# Redesigning a nanobody against a Nocardioides DUF2695 protein

The target is a DUF2695 domain-containing protein from Nocardioides.

Target sequence: MSETSVALEAERYLQAVVEAEPQEGECLVCFVTRMVEEHGCDTTYLWARRFRDLRSPTATGLEKRYWERLITCDCLIGHAHRLVQELMVRDVHTDELEPPLHQPSCAGVRRTSTQACANWERVRRA

Starting nanobody, numbered sequentially along the chain: QVQLQESGGGLVQAGGSLRLSCAASGSNVRLDIMGWYRQAPGKQRELVAVIYKGNPRYADSVKGRFTISRDNAKNTVYLQMDSLRPEDTAVYYCNAVSVELGFLEYWGQGTQVTVSS

Structure prediction before any mutation:
């Protein structure tokens, strides 16, 4: 019983690890947004750092570039981007554009890119 | 419009302490992120400390010496600076961000902090 329970915990952990890695072609913003939606944000760069370590380990300035832009955690990476207008949906009551209920599939990036895919644009700053 | 007013800067000897304050006034805009940047002569401005959803974050150069806090009722952010060093000498700028307005940033005019050796 306890040995079977340990095996089940190990299997669930391994599947969580695979799901918690960037998928083939998945960009940093899509990955971080997906991870924050599934696991929340601990107010650090947990998921962005995981992306960097797995896909672009030589991008050692990634966190500093975000930091300098006041993008200080994973959820702010998401807030600093928005879906391009063609992927937004119109709210019938307010006639305003809103994100879709489910995150669109990533448009793809080169393996070592730390840029957002074509689904995203940076939020304008004053 | 939101206006940010810094106070608390001045001259202090190395090893000393200062507390900066930044009060936000004007608009009813929700200020989601508040923080402090600094700029030393001839250097790029750098983010020193930020507080977002009650969680403080710090630049490596000030961790353990600086503490950021926020009084939401007064819309005021504080930077407690302990164990000050000459390299902390800079103009310190208060910054606030409204996420709902598309990452709209507001800046104070800055307050001078000078740490003598």
């Amino acid at each position: 019983m306890s040995e079977t329970s340990v095996a089940l915990e190990a299997e669930r952990y391994l599947q969580a690890v695979v799901e918690a890695e960037p998928q083939e072609g998945e960009c940093l913003v899509c990955f971080v947004t997906r991870m924050v939606e599934e696991h929340g944000c601990d107010t650090t760069y947990l998921w962005a750092r995981r992306f960097r370590d797995l896909r672009s380990p030589t991008a050692t300035g990634l966190e500093k570039r975000y930091w300098e832009r006041l993008i200080t955690c994973d959820c702010l990476i998401g807030h600093a981007h928005r879906l391009v207008q063609e992927l937004m949906v119109r709210d019938v009551h307010t006639d305003e554009l809103e994100p879709p209920l489910h995150q669109p599939s990533c448009a793809g990036v080169r393996r070592t890119s730390t840029q957002a895919c074509a689904n995203w644009e940076r939020v304008r700053r004053a | 419009q939101v206006q940010l007013q810094e106070s608390g800067g001045g001259l202090v000897q190395a090893g000393g302490s200062l507390r900066l304050s930044c009060a936000a006034s004007g608009s009813n805009v929700r200020l989601d992120i508040m923080g402090w940047y600094r700029q030393a002569p001839g250097k790029q401005r750098e983010l020193v400390a930020v507080i977002y959803k009650g969680n403080p974050r710090y630049a490596d150069s000030v961790k353990g010496r600086f503490t950021i806090s926020r009084d939401n009722a007064k819309n005021t952010v504080y930077l407690q600076m302990d164990s000050l060093r000459p390299e902390d000498t800079a103009v310190y700028y208060c910054n606030a961000v409204s996420v709902e307005l598309g990452f709209l940033e507001y800046w104070g005019q800055g307050t001078q902090v000078t740490v003598s050796s």

Every structure and binding outcome here is predicted by computation, not measured.

## Step 1: F103V

Binder F103, in CDR3, packs against target L76, H79, A80 and R125. The model suggests that F103V leaves affinity far lower than before. No reliable pose emerges, perhaps because valine is too short to fill the ring's place. The starting design remains the incumbent, the best so far.

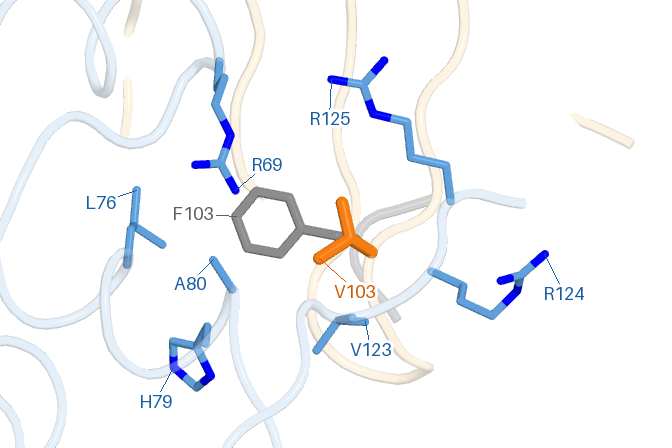
F103V near target L76, H79, A80 and R125, with the old side chain gray, the new one orange and target residues blue. The close-ups each come from a single predicted structure, whose polar contacts are dashed; a bond that most other predictions lack is treated as absent in the text.

## Step 2: N55A/E105Y

Binder N55, in CDR2, rests on target T43, while E105, in CDR3, forms a salt bridge with target R125. This variant is predicted to bind better and becomes the incumbent. A55 still meets T43. Y105 packs against target R69, L70 and R125 and hydrogen-bonds to the R69 backbone. That broader contact may outweigh the lost salt bridge, though neither substitution is tested alone.

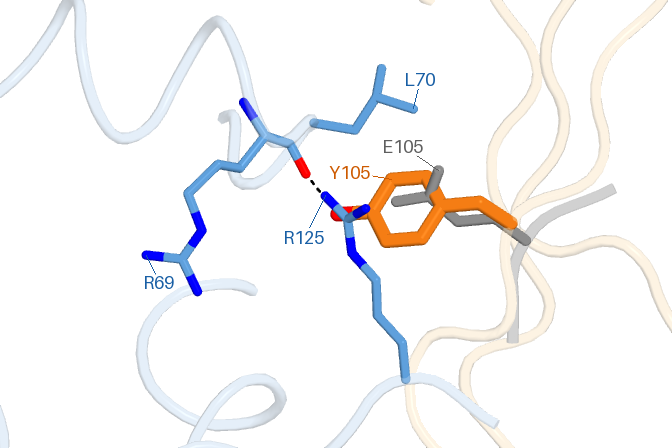
E105Y with target R69, L70 and R125.

## Step 3: F103Y/Y105F

This step adds a hydroxyl to binder F103, which contacts target H79 and A80, and removes one from Y105, which bonds to target R69. With both substitutions, the complex is expected to be much less stable. No dependable pose shows which is responsible, and both are dropped.

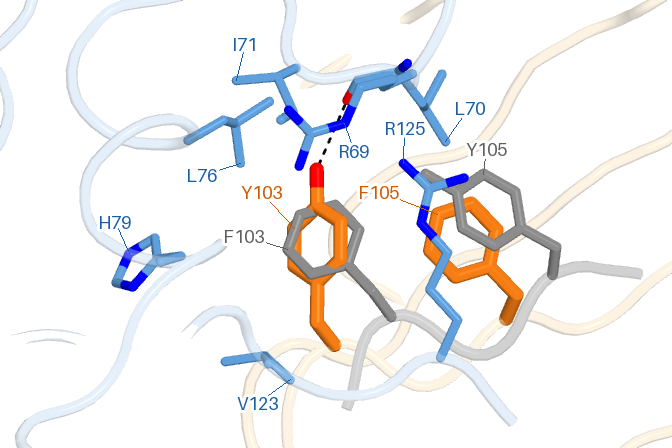
F103Y/Y105F near target R69, L70, H79 and R125.

## Step 4: L104I

Binder L104, in CDR3, lies against target A126. Modelled in complex, the L104I variant seems a weaker binder, so leucine stays. Isoleucine also reaches A126, so the contacts leave the decline unexplained.

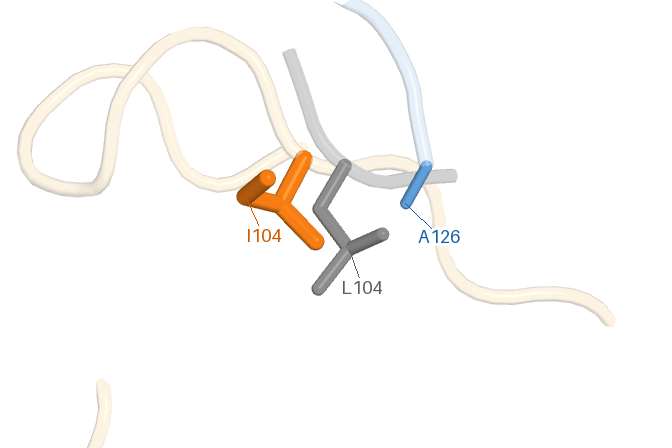
L104I beside target A126.

## Step 5: A55F/L104I

Binder A55 touches target T43, and L104 touches target A126. Predicted affinity declines from the incumbent's, and the pair is discarded. F55 keeps the T43 contact, while I104 only grazes target R125 and A126. L104I is already unfavorable alone, so the phenylalanine's effect is unclear.

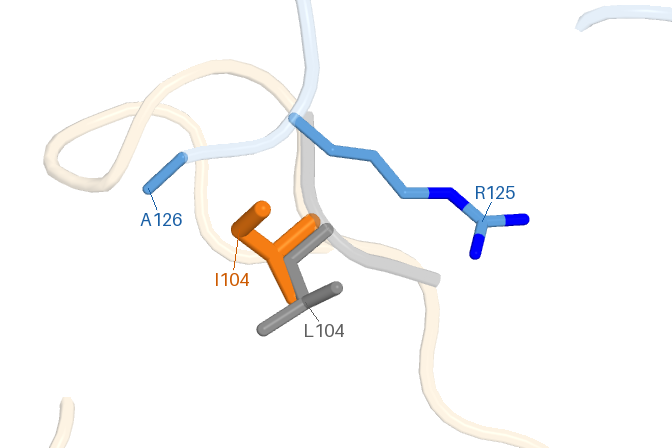
L104I with target R125 and A126.

## Step 6: A55Q

Now binder A55, against target T43, changes alone. The model suggests that A55Q lowers affinity, so alanine is retained. Glutamine finds no lasting contact with the target; its long, flexible side chain may settle poorly here.

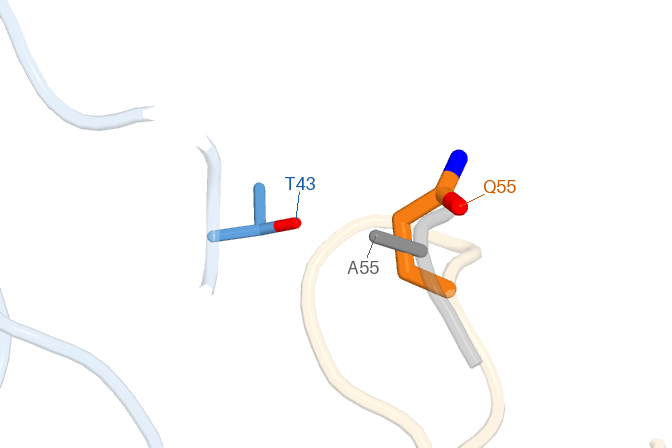
A55Q near target T43.

## Step 7: R57S

Binder R57, in CDR2, hydrogen-bonds to the backbone of target T43 and T72 and leans on target W67. The prediction is that R57S binds better, making it the incumbent. Serine gives up those bonds but both packs against W67 and hydrogen-bonds to it, and binder A59 now reaches W67 too. A smaller side chain may let this stretch sit closer to the tryptophan.

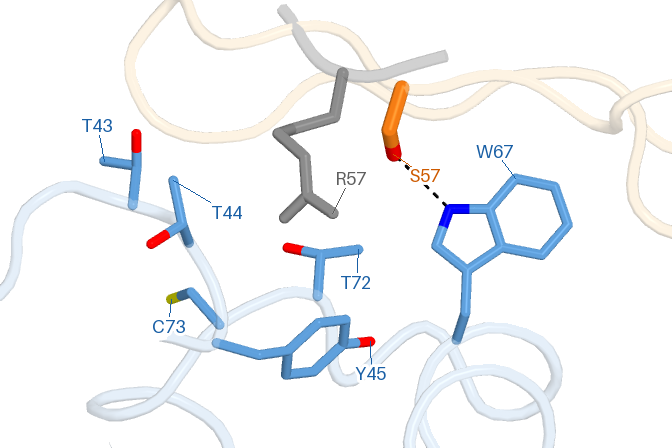
R57S with target T43, W67 and T72.

## Step 8: F103W

In the incumbent, binder F103 contacts target I71, H79 and A80. If the binder acquires F103W, the modelled complex is far less stable, so phenylalanine stays. Tryptophan adds contacts with target L70, L76 and V123 and a hydrogen bond to the H79 backbone. However, binder S57 loses its bond to target W67, and A59 its contact there. The larger ring may shift the binder at CDR2's expense.

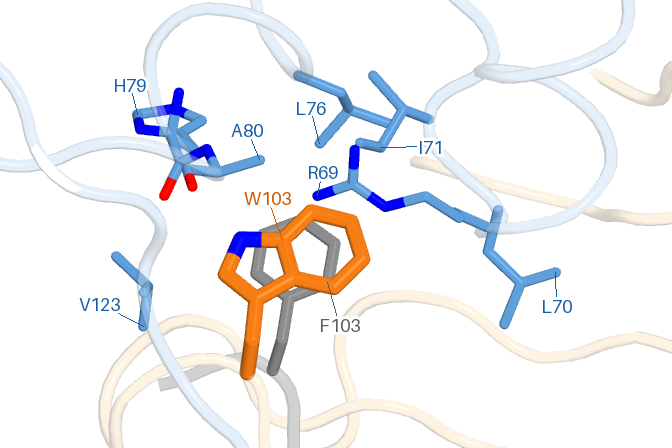
F103W among target L70, I71, L76, H79, A80 and V123.

## Step 9: L104T

Binder L104 still rests on target A126. The modelled L104T variant appears to bind more weakly and is set aside. Threonine keeps that contact. Both it and isoleucine branch next to the backbone, which may suit this loop less well than leucine's shape.

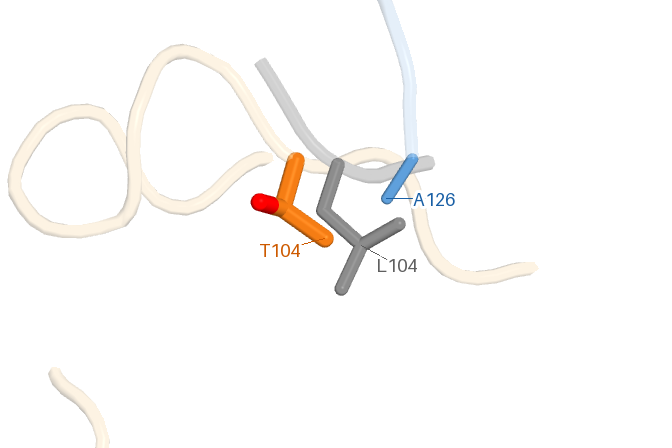
L104T beside target A126.

## Step 10: V97I

Binder V97, in CDR3, only brushes target L70. For V97I, predicted affinity falls far below the incumbent's, and valine is kept. Isoleucine actually packs more fully against L70. Crowding by its extra carbon is possible, but the contacts do not account for the loss.

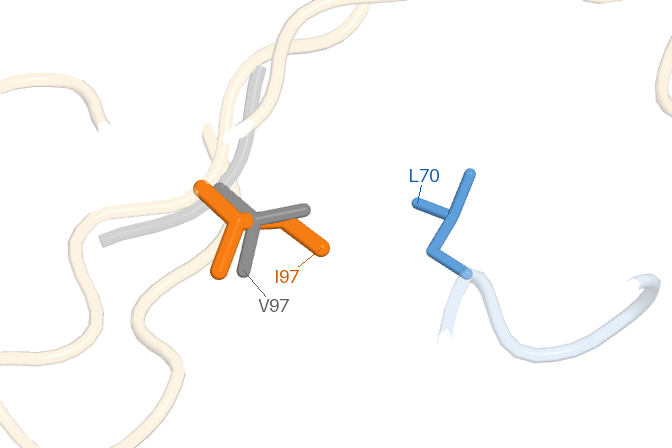
V97I next to target L70.

## Step 11: Y58D/F103S

Binder Y58, in CDR2, skims target W67, while F103 sits against target I71, H79 and A80. The model suggests that Y58D/F103S leaves affinity much lower, so the incumbent stands. D58 still skims W67, but S103 hardly reaches target H79 and A126. Binder L104 loses its packing on A126, and Y105 its bond to target R69. Removing the ring at 103 plausibly loosens CDR3, although two residues change at once.

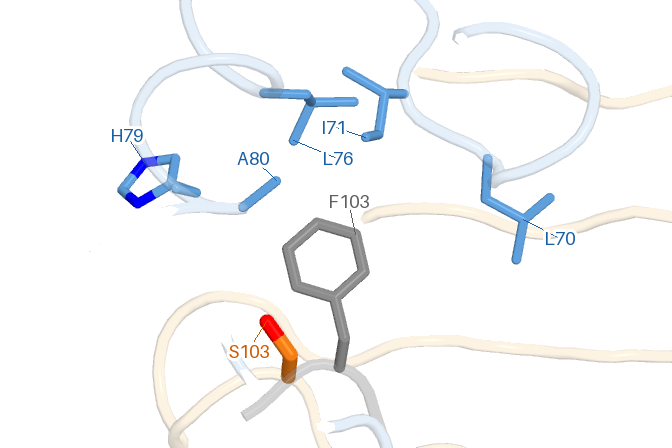
F103S with target I71, H79 and A80.

## Step 12: I33R

Binder I33, in CDR1, packs against target L76. I33R is predicted to bind far worse and is dropped. It yields no trustworthy pose, but a long, charged side chain is probably a poor match for this nonpolar spot.

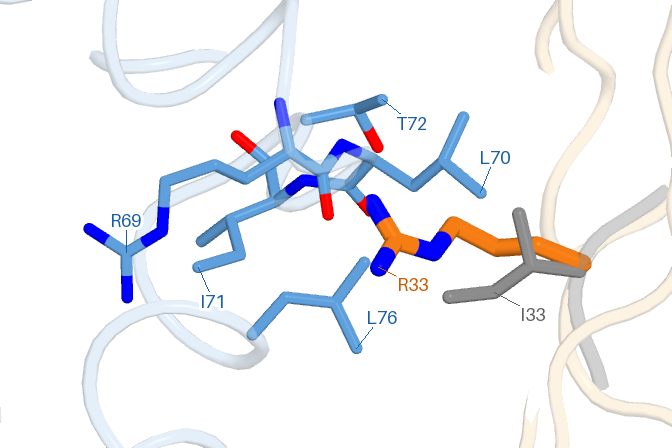
I33R laid onto the earlier design's pose, near target L70 and L76.

## Step 13: Y58D

Binder Y58, at the fringe of target W67, now changes alone. With Y58D, the complex is expected to be more stable, and this variant becomes the incumbent. The contacts do not say why: aspartate also just grazes W67, while binder F103 loses target I71 and L104 loses target A126. The result does point to F103S as the problem in step 11.

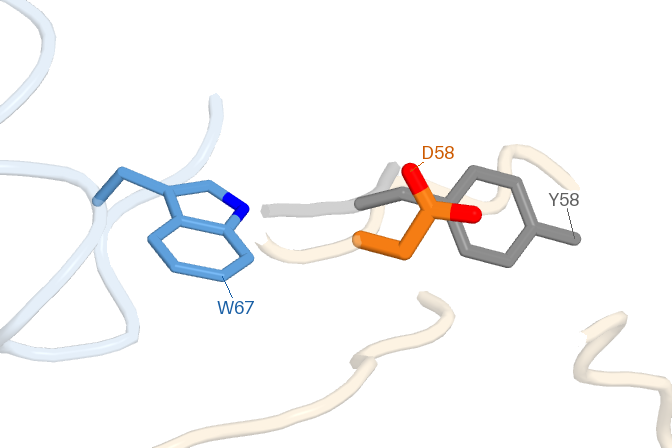
Y58D near target W67.

## Step 14: A55N/F103W

Binder A55 touches target T43, and F103 contacts target H79 and A80. In the modelled complex, A55N/F103W seems a much weaker binder, and neither substitution is kept. N55 adds a hydrogen bond to T43, and W103 extends to target I71, L76 and V123. As in step 8, added contacts do not guarantee a better prediction.

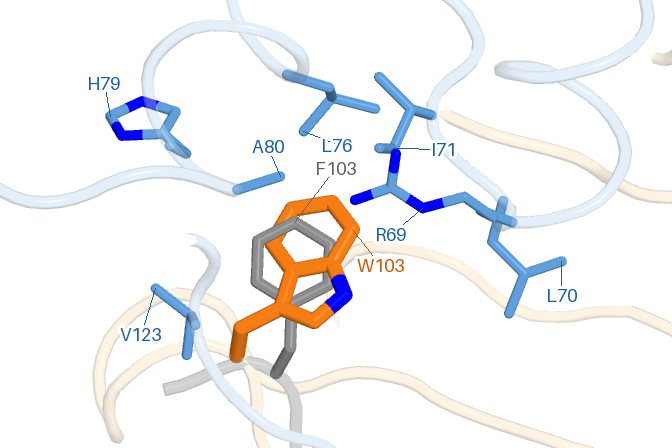
F103W with target I71, L76, H79, A80 and V123.

## Step 15: G102D/F103W

Binder G102, in CDR3, makes only glancing contact with target V123, while F103 rests on target H79 and A80. Predicted affinity improves on the incumbent's, and both substitutions are carried forward. D102 forms a salt bridge with target R82 and a backbone hydrogen bond to target R125. W103 packs against target L70, I71, L76, H79, A80, V123, R125 and A126 and bonds to the H79 backbone.

Since tryptophan fares badly in steps 8 and 14, aspartate may hold the loop where the large ring fits. G102D is never tested alone, so its share is unknown.

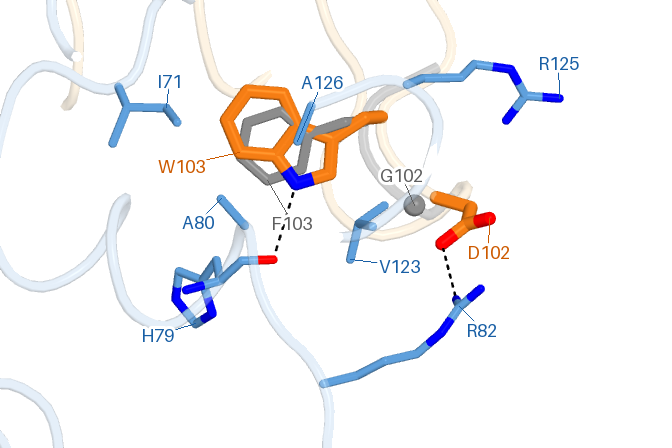
G102D/F103W with target H79, A80, R82, V123 and R125.

## Step 16: W103H

Binder W103 spans the target surface from L70 and H79 to A126. The model suggests that W103H leaves affinity far lower, so tryptophan stays. Histidine retains only target H79 and V123. Binder D102 also loses its bond to target R125, and I33 its contact with target L70. The smaller, more polar ring probably cannot fill the site or support its neighbors.

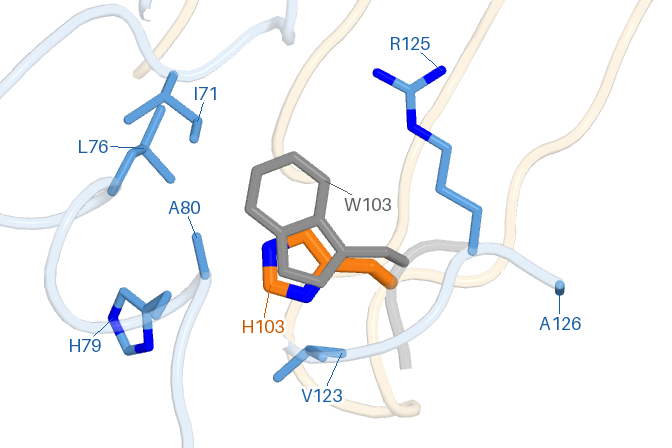
W103H among target I71, L76, H79, A80 and V123.

## Step 17: A55G/D102Q

Binder A55 touches target T43, while D102 engages target R82 and R125. This pair is predicted to bind far worse, leaving the incumbent unchanged. No reliable pose emerges. Glycine removes a methyl group and glutamine removes the charge needed for the salt bridge; either loss could matter.

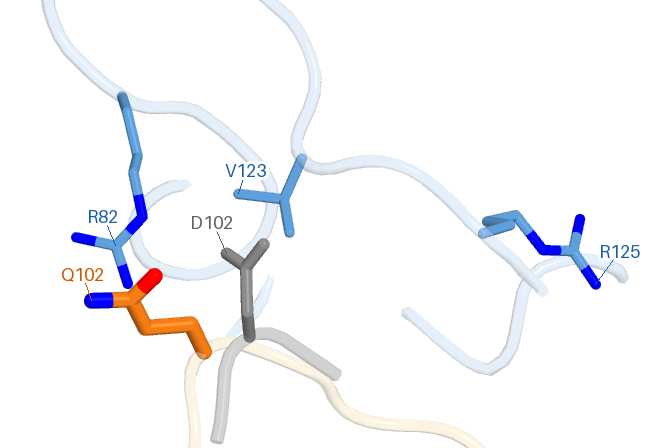
D102Q near target R82, V123 and R125.

## The final design

The best design comes from step 15 and carries N55A/R57S/Y58D/G102D/F103W/E105Y. It is predicted to bind far better than the starting nanobody, with a confidently modelled interface.

Final sequence: QVQLQESGGGLVQAGGSLRLSCAASGSNVRLDIMGWYRQAPGKQRELVAVIYKGAPSDADSVKGRFTISRDNAKNTVYLQMDSLRPEDTAVYYCNAVSVELDWLYYWGQGTQVTVSS

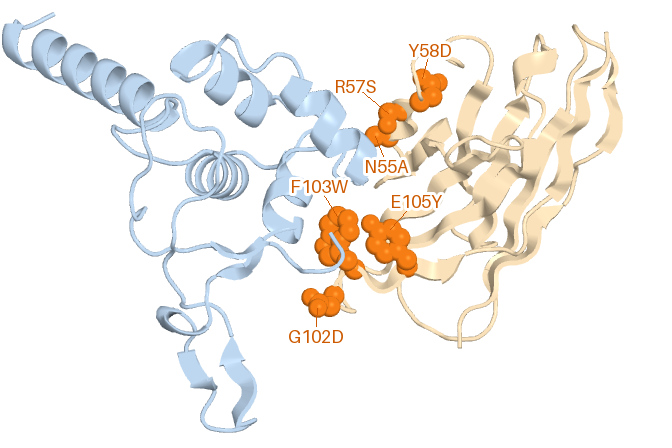
The whole final complex, with the target pale blue, the binder pale orange and the side chains that differ from the start as orange spheres.

## What this target wants from a binder

The predictions favor a large, mostly nonpolar aromatic residue at binder position 103, against target H79 and A80. Tryptophan wins only alongside D102, which pairs with target R82; without that partner, phenylalanine does better. Binder Y105, introduced together with A55, covers target L70 and R125.

Binder I33, L47, V50 and Y52 supply further packing across target W67, L70, T72 and L76. In CDR2, the models favor small side chains: alanine at 55 against target T43, and serine at 57 bonding to target W67. They also prefer aspartate to tyrosine at 58, for reasons the contacts do not reveal.

The predictions argue against smaller side chains at binder position 103, arginine at 33, glutamine at 55, isoleucine at 97, and isoleucine or threonine at 104. Throughout, they reward the fit of the whole interface more than extra contacts at any single residue.